The target is the HTH marR-type domain-containing protein from Streptomycetaceae, and the binder is a minibinder of 70 residues.

Target sequence: MLDAQRAIGYLIRVGQQVHTKLWSEHVGSELTAPQYAVLDALELEPGADQRTVGELASLDKATMAEMVSRLVRRGLVQRRRDPSDGRRNLLSLSPAGQDLLHRSAAGVAEVQRLLLAPLAEEEHEAALALIGKAARL

Starting binder sequence: SKRRQRRLLRRWTQLAEELLEKARAGKFTPKDREKLESYQDRFGMRYESFGAANFDKEFEAFSAVVAAIN

The two are predicted to dock like this:
């Protein structure tokens, strides 16, 4: 019998369930993992436009648009029109967004450590590389 | 690309250098400590994810700034 529990799609789904549980326990509910990725990208690329930030965070256009609107309403992200190109929105972190990003980073690092903990330390870089390849990163 | 990955890693060094300037001016606060710890965590995750062996110079530069603050 084909063991469906060995199929890559099943493993990804179960892995996501583990990630969700660890995130809830170590980071909490103030910030979702995709929202964290957007805040992180904005500190690395201040003043980047919305399209560029979405690419950095690996979010599609529709998801990114909805998320930015939510982050702006929460006062975590500031959005302004590019004065040189009125069709571009430039994004930046507010002081509250920077604070939340910085307070969350230790928990995010712990989630990664715990996800990798069942693997031998010498396997960690390879596991990240292989998963990234499968994800087309 | 490795060029883009190096630029991203160097960004945390730039942010840490701003904190070093504050430390040298006697203006380093507990909130600045939290920022520094955030940069260390995020640098570490990306450094490992990008393949640490490829980024010795970036690791050394970041580590030196952190050491100078501590």
């Amino acid at each position: 019998m084909l063991d469906a529990q060995r199929a890559i799609g099943y493993l990804i789904r179960v892995g996501q369930q583990v990630h969700t549980k660890l995130w809830s326990e170590h980071v909490g509910s103030e910030l979702t993992a995709p929202q964290y990725a957007v805040l992180d990208a904005l500190e690395l690329e201040p003043g980047a436009d919305q399209r560029t930030v979405g690419e950095l965070a690996s979010l599609d256009k529709a998801t990114m648009a909805e998320m930015v609107s939510r982050l702006v309403r929460r006062g975590l992200v500031q959005r302004r029109r590019d004065p040189s190109d009125g069709r571009r929105n430039l994004l930046s972190l507010s002081p509250a967004g920077q604070d939340l990003l910085h307070r969350s980073a230790a928990g995010v690092a712990e989630v990664q450590r715990l996800l990798l903990a069942p693997l031998a330390e010498e396997e960690h870089e390879a596991a990240l590389a292989l998963i990234g390849k499968a994800a087309r990163l | 690309s490795k060029r883009r990955q190096r630029r991203l890693l160097r960004r945390w060094t730039q942010l840490a250098e701003e904190l070093l300037e504050k430390a040298r001016a006697g203006k380093f606060t507990p909130k600045d400590r939290e920022k520094l710890e955030s940069y260390q965590d995020r640098f570490g995750m990306r450094y490992e994810s990008f393949g640490a062996a490829n980024f010795d110079k970036e690791f050394e530069a970041f580590s030196a700034v952190v050491a100078a603050i501590n």

Every structure and every change in binding described here was computed by a model that scores predicted interfaces; none was measured.

The R33Q variant of the binder, built on the starting design as template, was predicted to lose a great deal of affinity. Arg33 lies in the binder's second helix and made no steady contact with the target. With Gln33 in its place, the model no longer settled on a dependable placement of the binder, so there was no new interface to compare. The edit exchanged a positive charge for a neutral polar group, but the contacts do not explain so large a drop. The template stayed as it was.

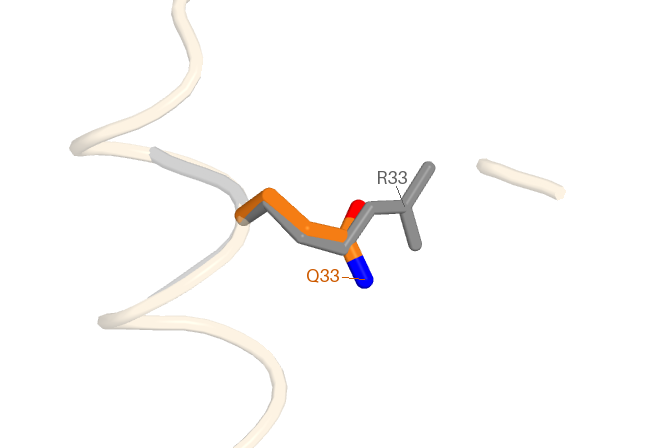
R33Q, with the old side chain in gray and the new one in orange, laid onto the earlier design's pose; no target residue (blue in these close-ups) is close enough to be drawn. Only one of the repeated predictions is pictured each time, with dashes for its possible hydrogen bonds; the text counts only contacts that most of the models share.

Introducing D41N + A52G + F59Q was predicted to raise binding to the target, a plain improvement. Position 41 is in the binder's second helix, and 52 and 59 are in its third. Asp41 had rested against the target's Ala109; Asn41 touched both Ala105 and Ala109. Ala52 had only a marginal contact with the target's Glu125, which Gly52 gave up, and residue 59 had no steady contact before or after. Losing a negative charge beside two alanines may have helped, but the three edits came together and the gain cannot be assigned to any one. All three were carried into the new template.

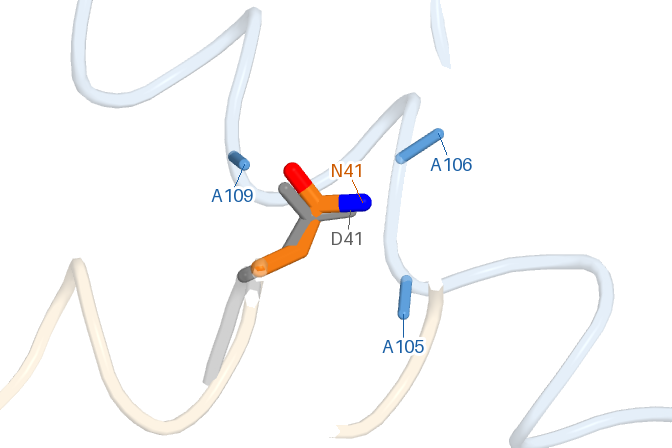
D41N in the binder, with Ala105, Ala106 and Ala109 of the target.

For the R7G variant, predicted affinity for the target fell plainly relative to the template. Arg7, in the binder's first helix, had formed a salt bridge with Glu45 in a loop of the target. Glycine has no side chain to replace it, and Gly7 made no steady contact. The likely reason is the loss of that charge pairing. The edit was not kept.

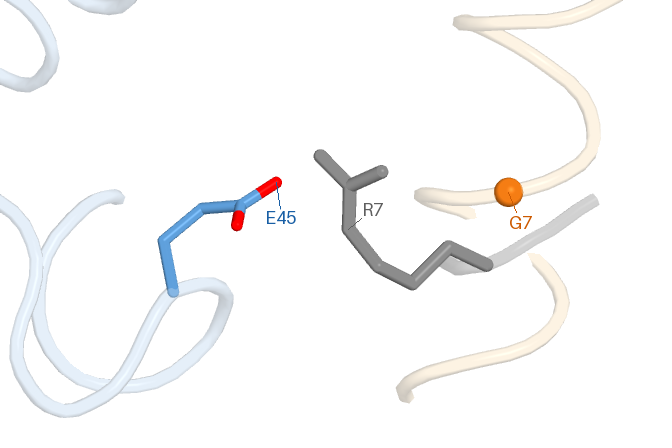
R7G in the binder, with Glu45 of the target.

The W12L variant of the binder was predicted to gain affinity, again by a plain step. Trp12, in the first helix, had packed against the target's Leu44, and Leu12 packed against the same residue. Elsewhere in the new model, the binder's Glu34 came to lie against Arg103 of the target, and its Glu48 formed a hydrogen bond with His124. Perhaps a smaller, purely aliphatic side chain suits Leu44 better than a bulky aromatic one, though the contacts gained elsewhere may have contributed as well. Leu12 joined Asn41, Gly52 and Gln59 in the template.

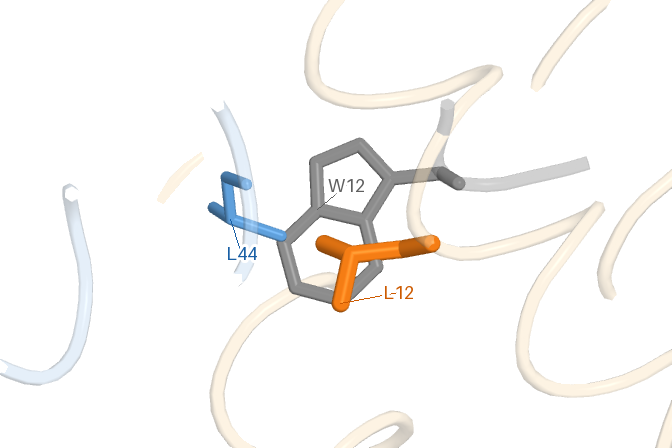
W12L in the binder, with Leu44 of the target.

Introducing L8K + R42F + E48H was predicted to lower binding to the target severely. In the template, Leu8 in the first helix packed on the target's Leu44 and Glu45. In the second helix, Arg42 made salt bridges with Asp40 and Glu43 while packing on Leu101 and Ala105, and Glu48 hydrogen-bonded to Gln112 and His124 and lay against Leu128. The variant gave no trustworthy pose, so the fate of these contacts is unknown. Phe42 cannot pair with the two acids, which is one plausible cause, but the three edits cannot be separated here. The template was unchanged.

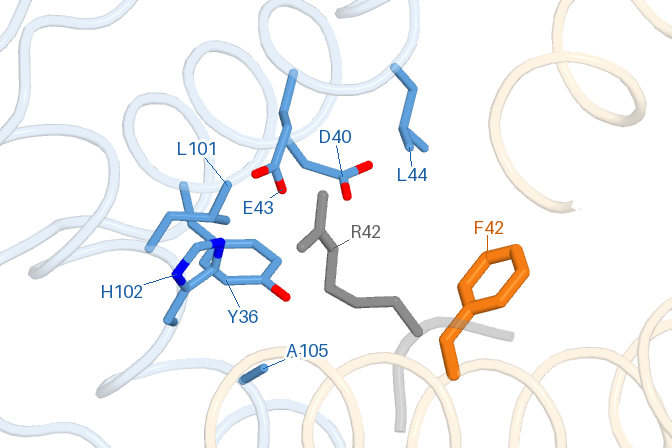
R42F in the binder, laid onto the earlier design's pose, with Tyr36, Asp40, Glu43, Leu44, Leu101, His102 and Ala105 of the target.

For the G51V variant, affinity for the target was predicted to fall plainly relative to the template. Gly51 sits in a loop of the binder and had only a slight contact with the target's Glu125. Val51 gained more, packing on Glu125 and Ala129, and the binder's Arg46 now touched Leu44. In the same model, however, the neighboring Glu48 lost its hydrogen bonds to Gln112 and His124. The added nonpolar contact probably did not repay the loss of those polar ones. Gly51 was retained.

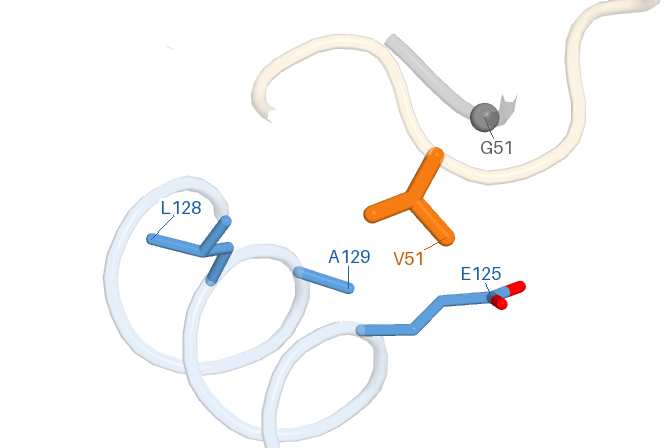
G51V in the binder, with Glu125, Leu128 and Ala129 of the target.

The N41L variant of the binder was predicted to keep its affinity, level with the template. Asn41, in the second helix, packed on the target's Ala105 and Ala109; Leu41 packed on both and on Ala106 too. The binder's Glu34 lost its contact with Arg103. A larger nonpolar side chain evidently fits beside these alanines in the model, but the extra contact brought no predicted advantage. Asn41 stayed in the template.

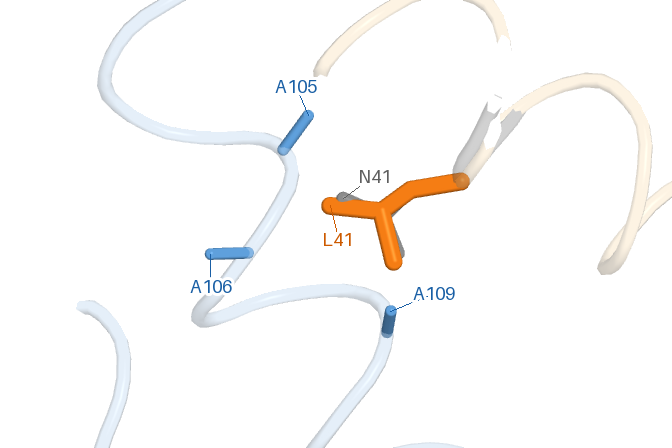
N41L in the binder, with Ala105, Ala106 and Ala109 of the target.

Introducing L8I + E60S + N70S was predicted to leave binding to the target essentially intact. Leu8 had packed on Leu44 and Glu45, whereas Ile8 made only glancing contact with them. Residue 60, in the third helix, and residue 70, in a loop, had no steady contact with either side chain. The binder's Asn41 also lost its touch on Ala105. Leucine and isoleucine are equal in size and similarly nonpolar, which may be why the thinner contact cost so little. The template was not replaced.

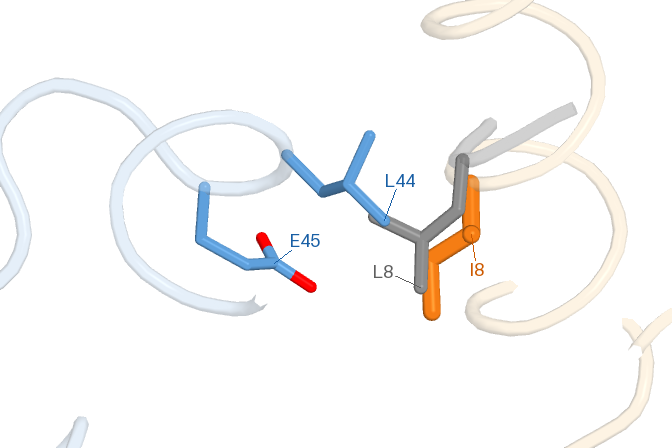
L8I in the binder, from the variant that also carried E60S and N70S, with Leu44 and Glu45 of the target.

For the L8I variant, now with that edit alone, predicted affinity relative to the template stayed level. Ile8 again had only a light touch on the target's Leu44 and Glu45. The binder's Arg46 gained a contact with Leu44, while Arg7 lost its salt bridge with Glu45. It may be that the new contact offset the lost one. The result also cautions against treating the Arg7 salt bridge as indispensable in every model, even though R7G, which removed the whole side chain, was predicted to weaken binding. Leu8 was kept.

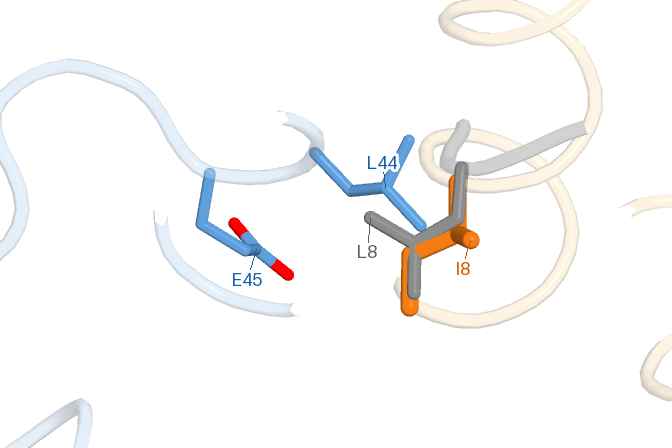
L8I in the binder as a single edit, with Leu44 and Glu45 of the target.

The E34Y + R42K + R46W variant of the binder was predicted to lose affinity heavily. All three positions are in the second helix. Glu34 packed on the target's Arg103 but also sat near Asp99, which carries the same charge. Arg42 bridged Asp40 and Glu43, and Arg46 bridged Asp40. The model found no reliable arrangement for the variant. Lys42 keeps the positive charge, but Trp46 does not, so weaker pairing with the target's acids is a reasonable suspicion. The share owed to each edit remains unknown, and the template stood.

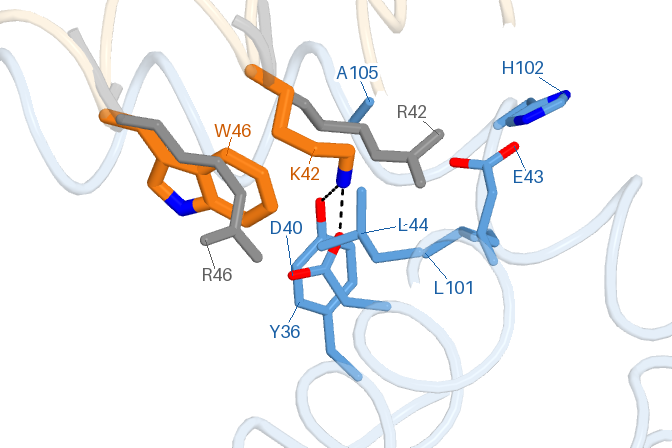
R42K and R46W in the binder, with Tyr36, Asp40, Glu43, Leu44, Leu101, His102 and Ala105 of the target.

Introducing R42H was predicted to lower binding to the target by a large amount. This edit tested position 42 by itself. Arg42 had joined salt bridges to Asp40 and Glu43 with packing on Leu101 and Ala105; with His42, the predicted pose was no longer dependable. Histidine is smaller than arginine and largely uncharged at neutral pH, so it probably cannot do both jobs. Arg42 remained in the template.

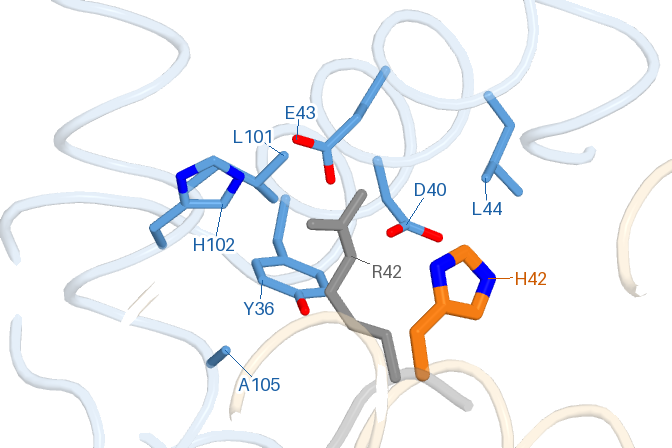
R42H in the binder, with Tyr36, Asp40, Glu43, Leu44, Leu101, His102 and Ala105 of the target.

For the R4N + M45N + F50L variant, predicted affinity for the target fell far below that of the template. Arg4, in the first helix, had packed on Leu56, and Asn4 made no steady contact. Met45, in the second helix, had packed on Val108, Ala109 and Gln112, but Asn45 only grazed Gln112. Residue 50 made no steady contact either way. Arg11 lost its hydrogen bond to the backbone of Glu43 and its packing on Pro46, and Glu48 lost its hydrogen bond to Gln112. A polar asparagine is a poor match for the nonpolar surface Met45 had covered, though the edits were not tested apart. None was adopted.

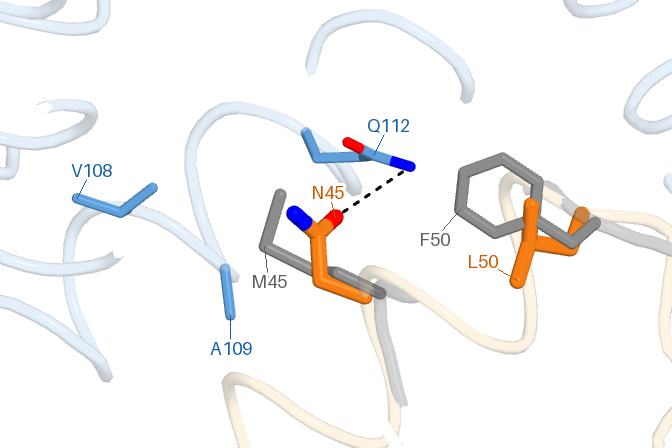
M45N and F50L in the binder, with Val108, Ala109 and Gln112 of the target.

The R11M + E34D + S38I variant of the binder was predicted to lose much of its affinity. Arg11, in the first helix, gave a hydrogen bond to the backbone of Glu43 and packed on Leu44 and Pro46. In the second helix, Glu34 lay against Arg103 and Ser38 against His102. No convincing pose emerged for the variant. Met11 could still offer nonpolar contact but not the side-chain hydrogen bond, a possible contributor that this combination cannot isolate. The template carried on.

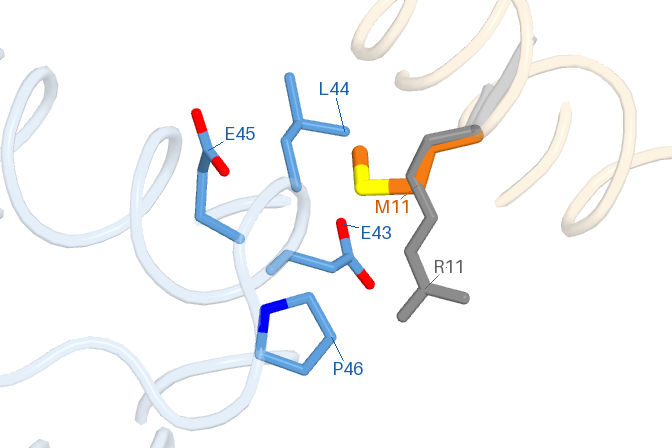
R11M in the binder, laid onto the earlier design's pose, with Glu43, Leu44, Glu45 and Pro46 of the target.

Introducing L8I + L15P + M45A was predicted to lower binding to the target sharply. Ile8 kept a faint contact with Leu44, Pro15 lost the packing of Leu15 on Glu43, and Ala45 retained only a slight touch on Gln112. Arg4 no longer packed on Leu56, and Arg11 lost both its hydrogen bond to the backbone of Glu43 and its contact with Pro46. Tyr39 gained a hydrogen bond to Glu43. L8I alone had been level, so suspicion falls on the proline, which tends to disrupt helices, and on the shortened side chain at 45, without deciding between them. The template was left alone.

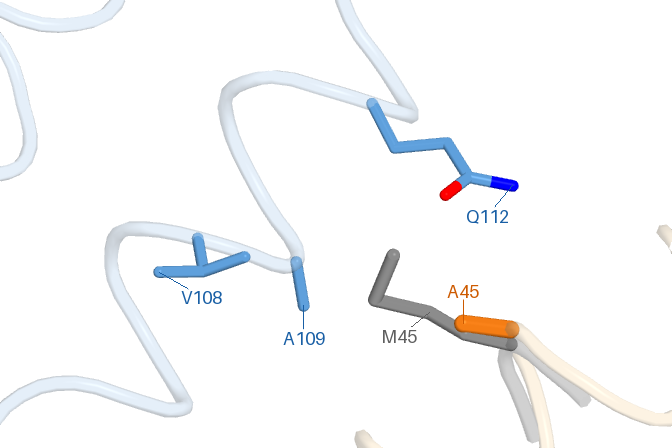
M45A in the binder, with Val108, Ala109 and Gln112 of the target.

For the Y47R variant, affinity for the target relative to the template was predicted to stay level. Tyr47 is in the second helix but had no steady contact with the target, and neither did Arg47. The change from an aromatic to a charged side chain probably mattered little because it happened away from the interface. Tyr47 was kept.

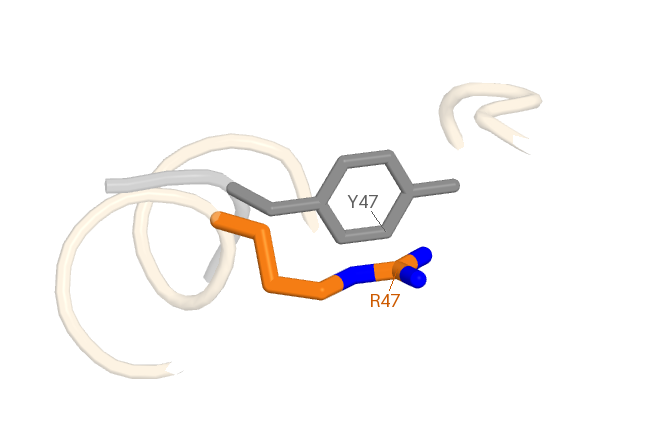
Y47R in the binder; no target residue is close enough to be drawn.

The R24K variant of the binder was predicted to keep its affinity. Arg24, near the end of the first helix, did not steadily touch the target, and Lys24 did not either. The edit also preserved the positive charge, so a level result is unsurprising. The template did not change.

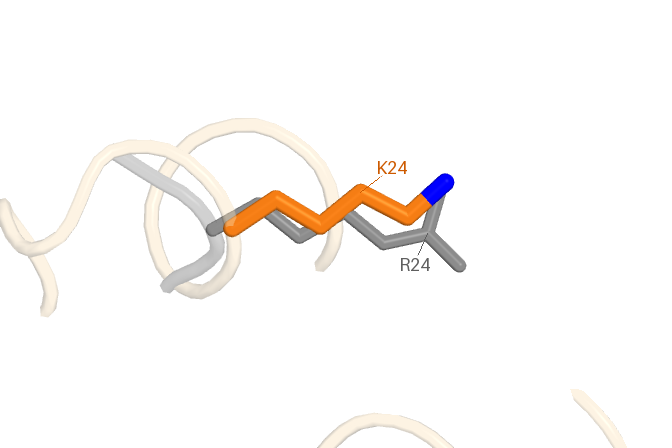
R24K in the binder; no target residue is close enough to be drawn.

Introducing N70S was predicted to leave binding to the target intact. This residue ends the chain, and neither asparagine nor serine made steady contact there. One small polar group replaced another away from the interface, in keeping with the level result when N70S was combined with L8I and E60S. Asn70 stayed.

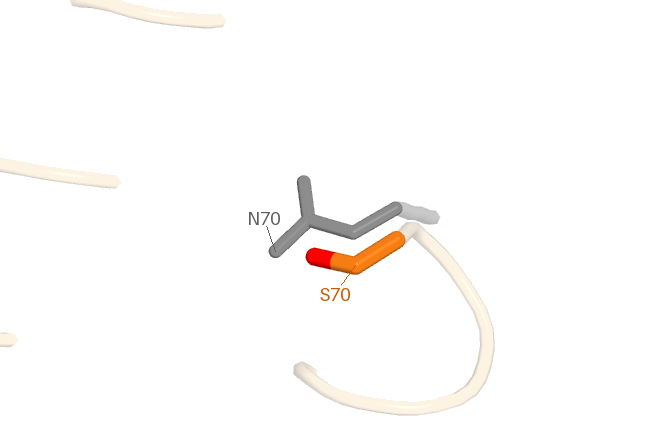
N70S in the binder; no target residue is close enough to be drawn.

For the L15Y variant, predicted affinity relative to the template held level. Leu15, in the first helix, had packed on Glu43. Tyr15 packed on Glu43 and Leu44 and formed a hydrogen bond to the backbone of Glu43, while Arg46 also reached Leu44. In exchange, Arg11 lost its own hydrogen bond to the Glu43 backbone. One polar contact seems to have replaced another, with little net effect. Leu15 was retained.

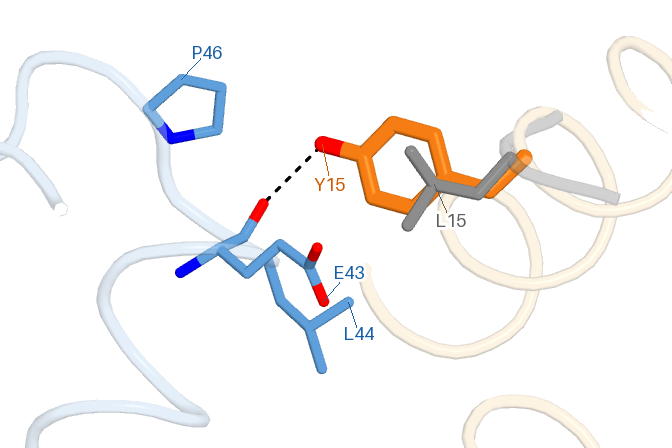
L15Y in the binder, with Glu43, Leu44 and Pro46 of the target.

The N41A variant of the binder was predicted to hold its affinity, on a par with the template. Asn41 had packed on Ala105 and Ala109, and the smaller Ala41 kept only the contact with Ala105. Asparagine, leucine and alanine all came out about equal here, which suggests that the site tolerates uncharged side chains of different sizes. Asn41 remained.

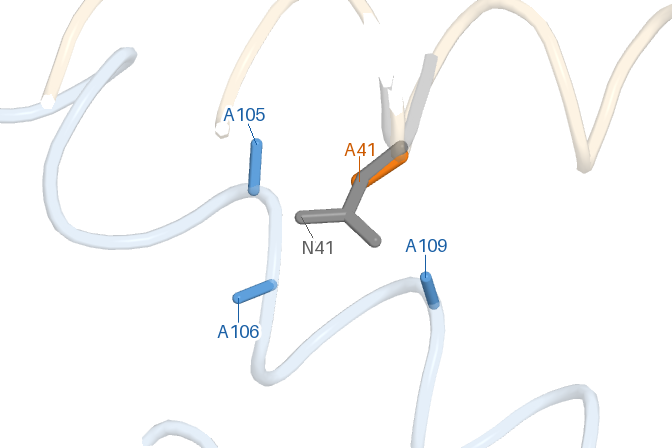
N41A in the binder, with Ala105, Ala106 and Ala109 of the target.

The best design overall was therefore the template carrying W12L, D41N, A52G and F59Q, predicted to bind far better than the starting design.

Final binder sequence: SKRRQRRLLRRLTQLAEELLEKARAGKFTPKDREKLESYQNRFGMRYESFGGANFDKEQEAFSAVVAAIN

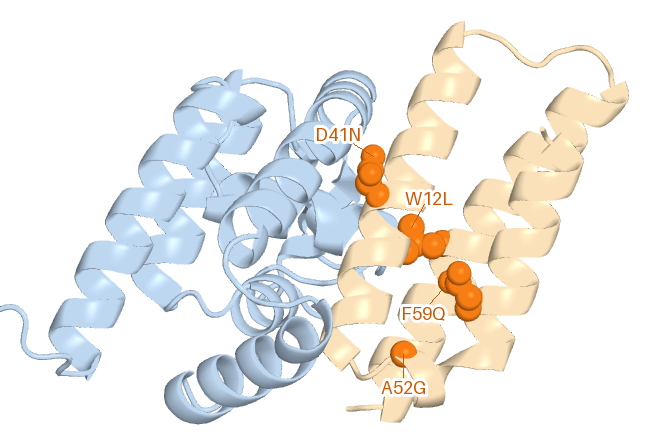
The whole final complex, with the target in pale blue, the binder in pale orange, and the side chains that differ from the start as orange spheres.

What this target wants from a binder, as far as the predictions show, is positive charge set among modest nonpolar contacts. The clearest position is 42, where arginine pairs with the target's Asp40 and Glu43 and also packs on Leu101 and Ala105. Histidine alone was predicted to be very costly there; phenylalanine and lysine appeared only in failing combinations, so lysine has not been ruled out on its own. Arg46 also pairs with Asp40, but its replacement was never tested alone. At position 7, the predictions favor arginine, facing Glu45, over glycine.

Around Leu44, the predictions favor aliphatic side chains: leucine over tryptophan at 12, and leucine or isoleucine at 8. Position 15 accepts leucine or tyrosine, while proline there is a risk seen only in company. Met45 covers Val108, Ala109 and Gln112, and both variants that shortened it or made it polar fared much worse, though always alongside other edits. Arg11 deserves similar caution, for the same reason.

Beside Ala105 and Ala109, position 41 takes asparagine, leucine or alanine equally well. Aspartate may be less suitable, but it was replaced only together with two other edits. Glycine is favored over valine at 51, where added bulk coincided with the loss of Glu48's hydrogen bonds to Gln112 and His124. Positions without target contact often tolerated change, as at 24, 47 and 70, but R33Q shows that this is no guarantee.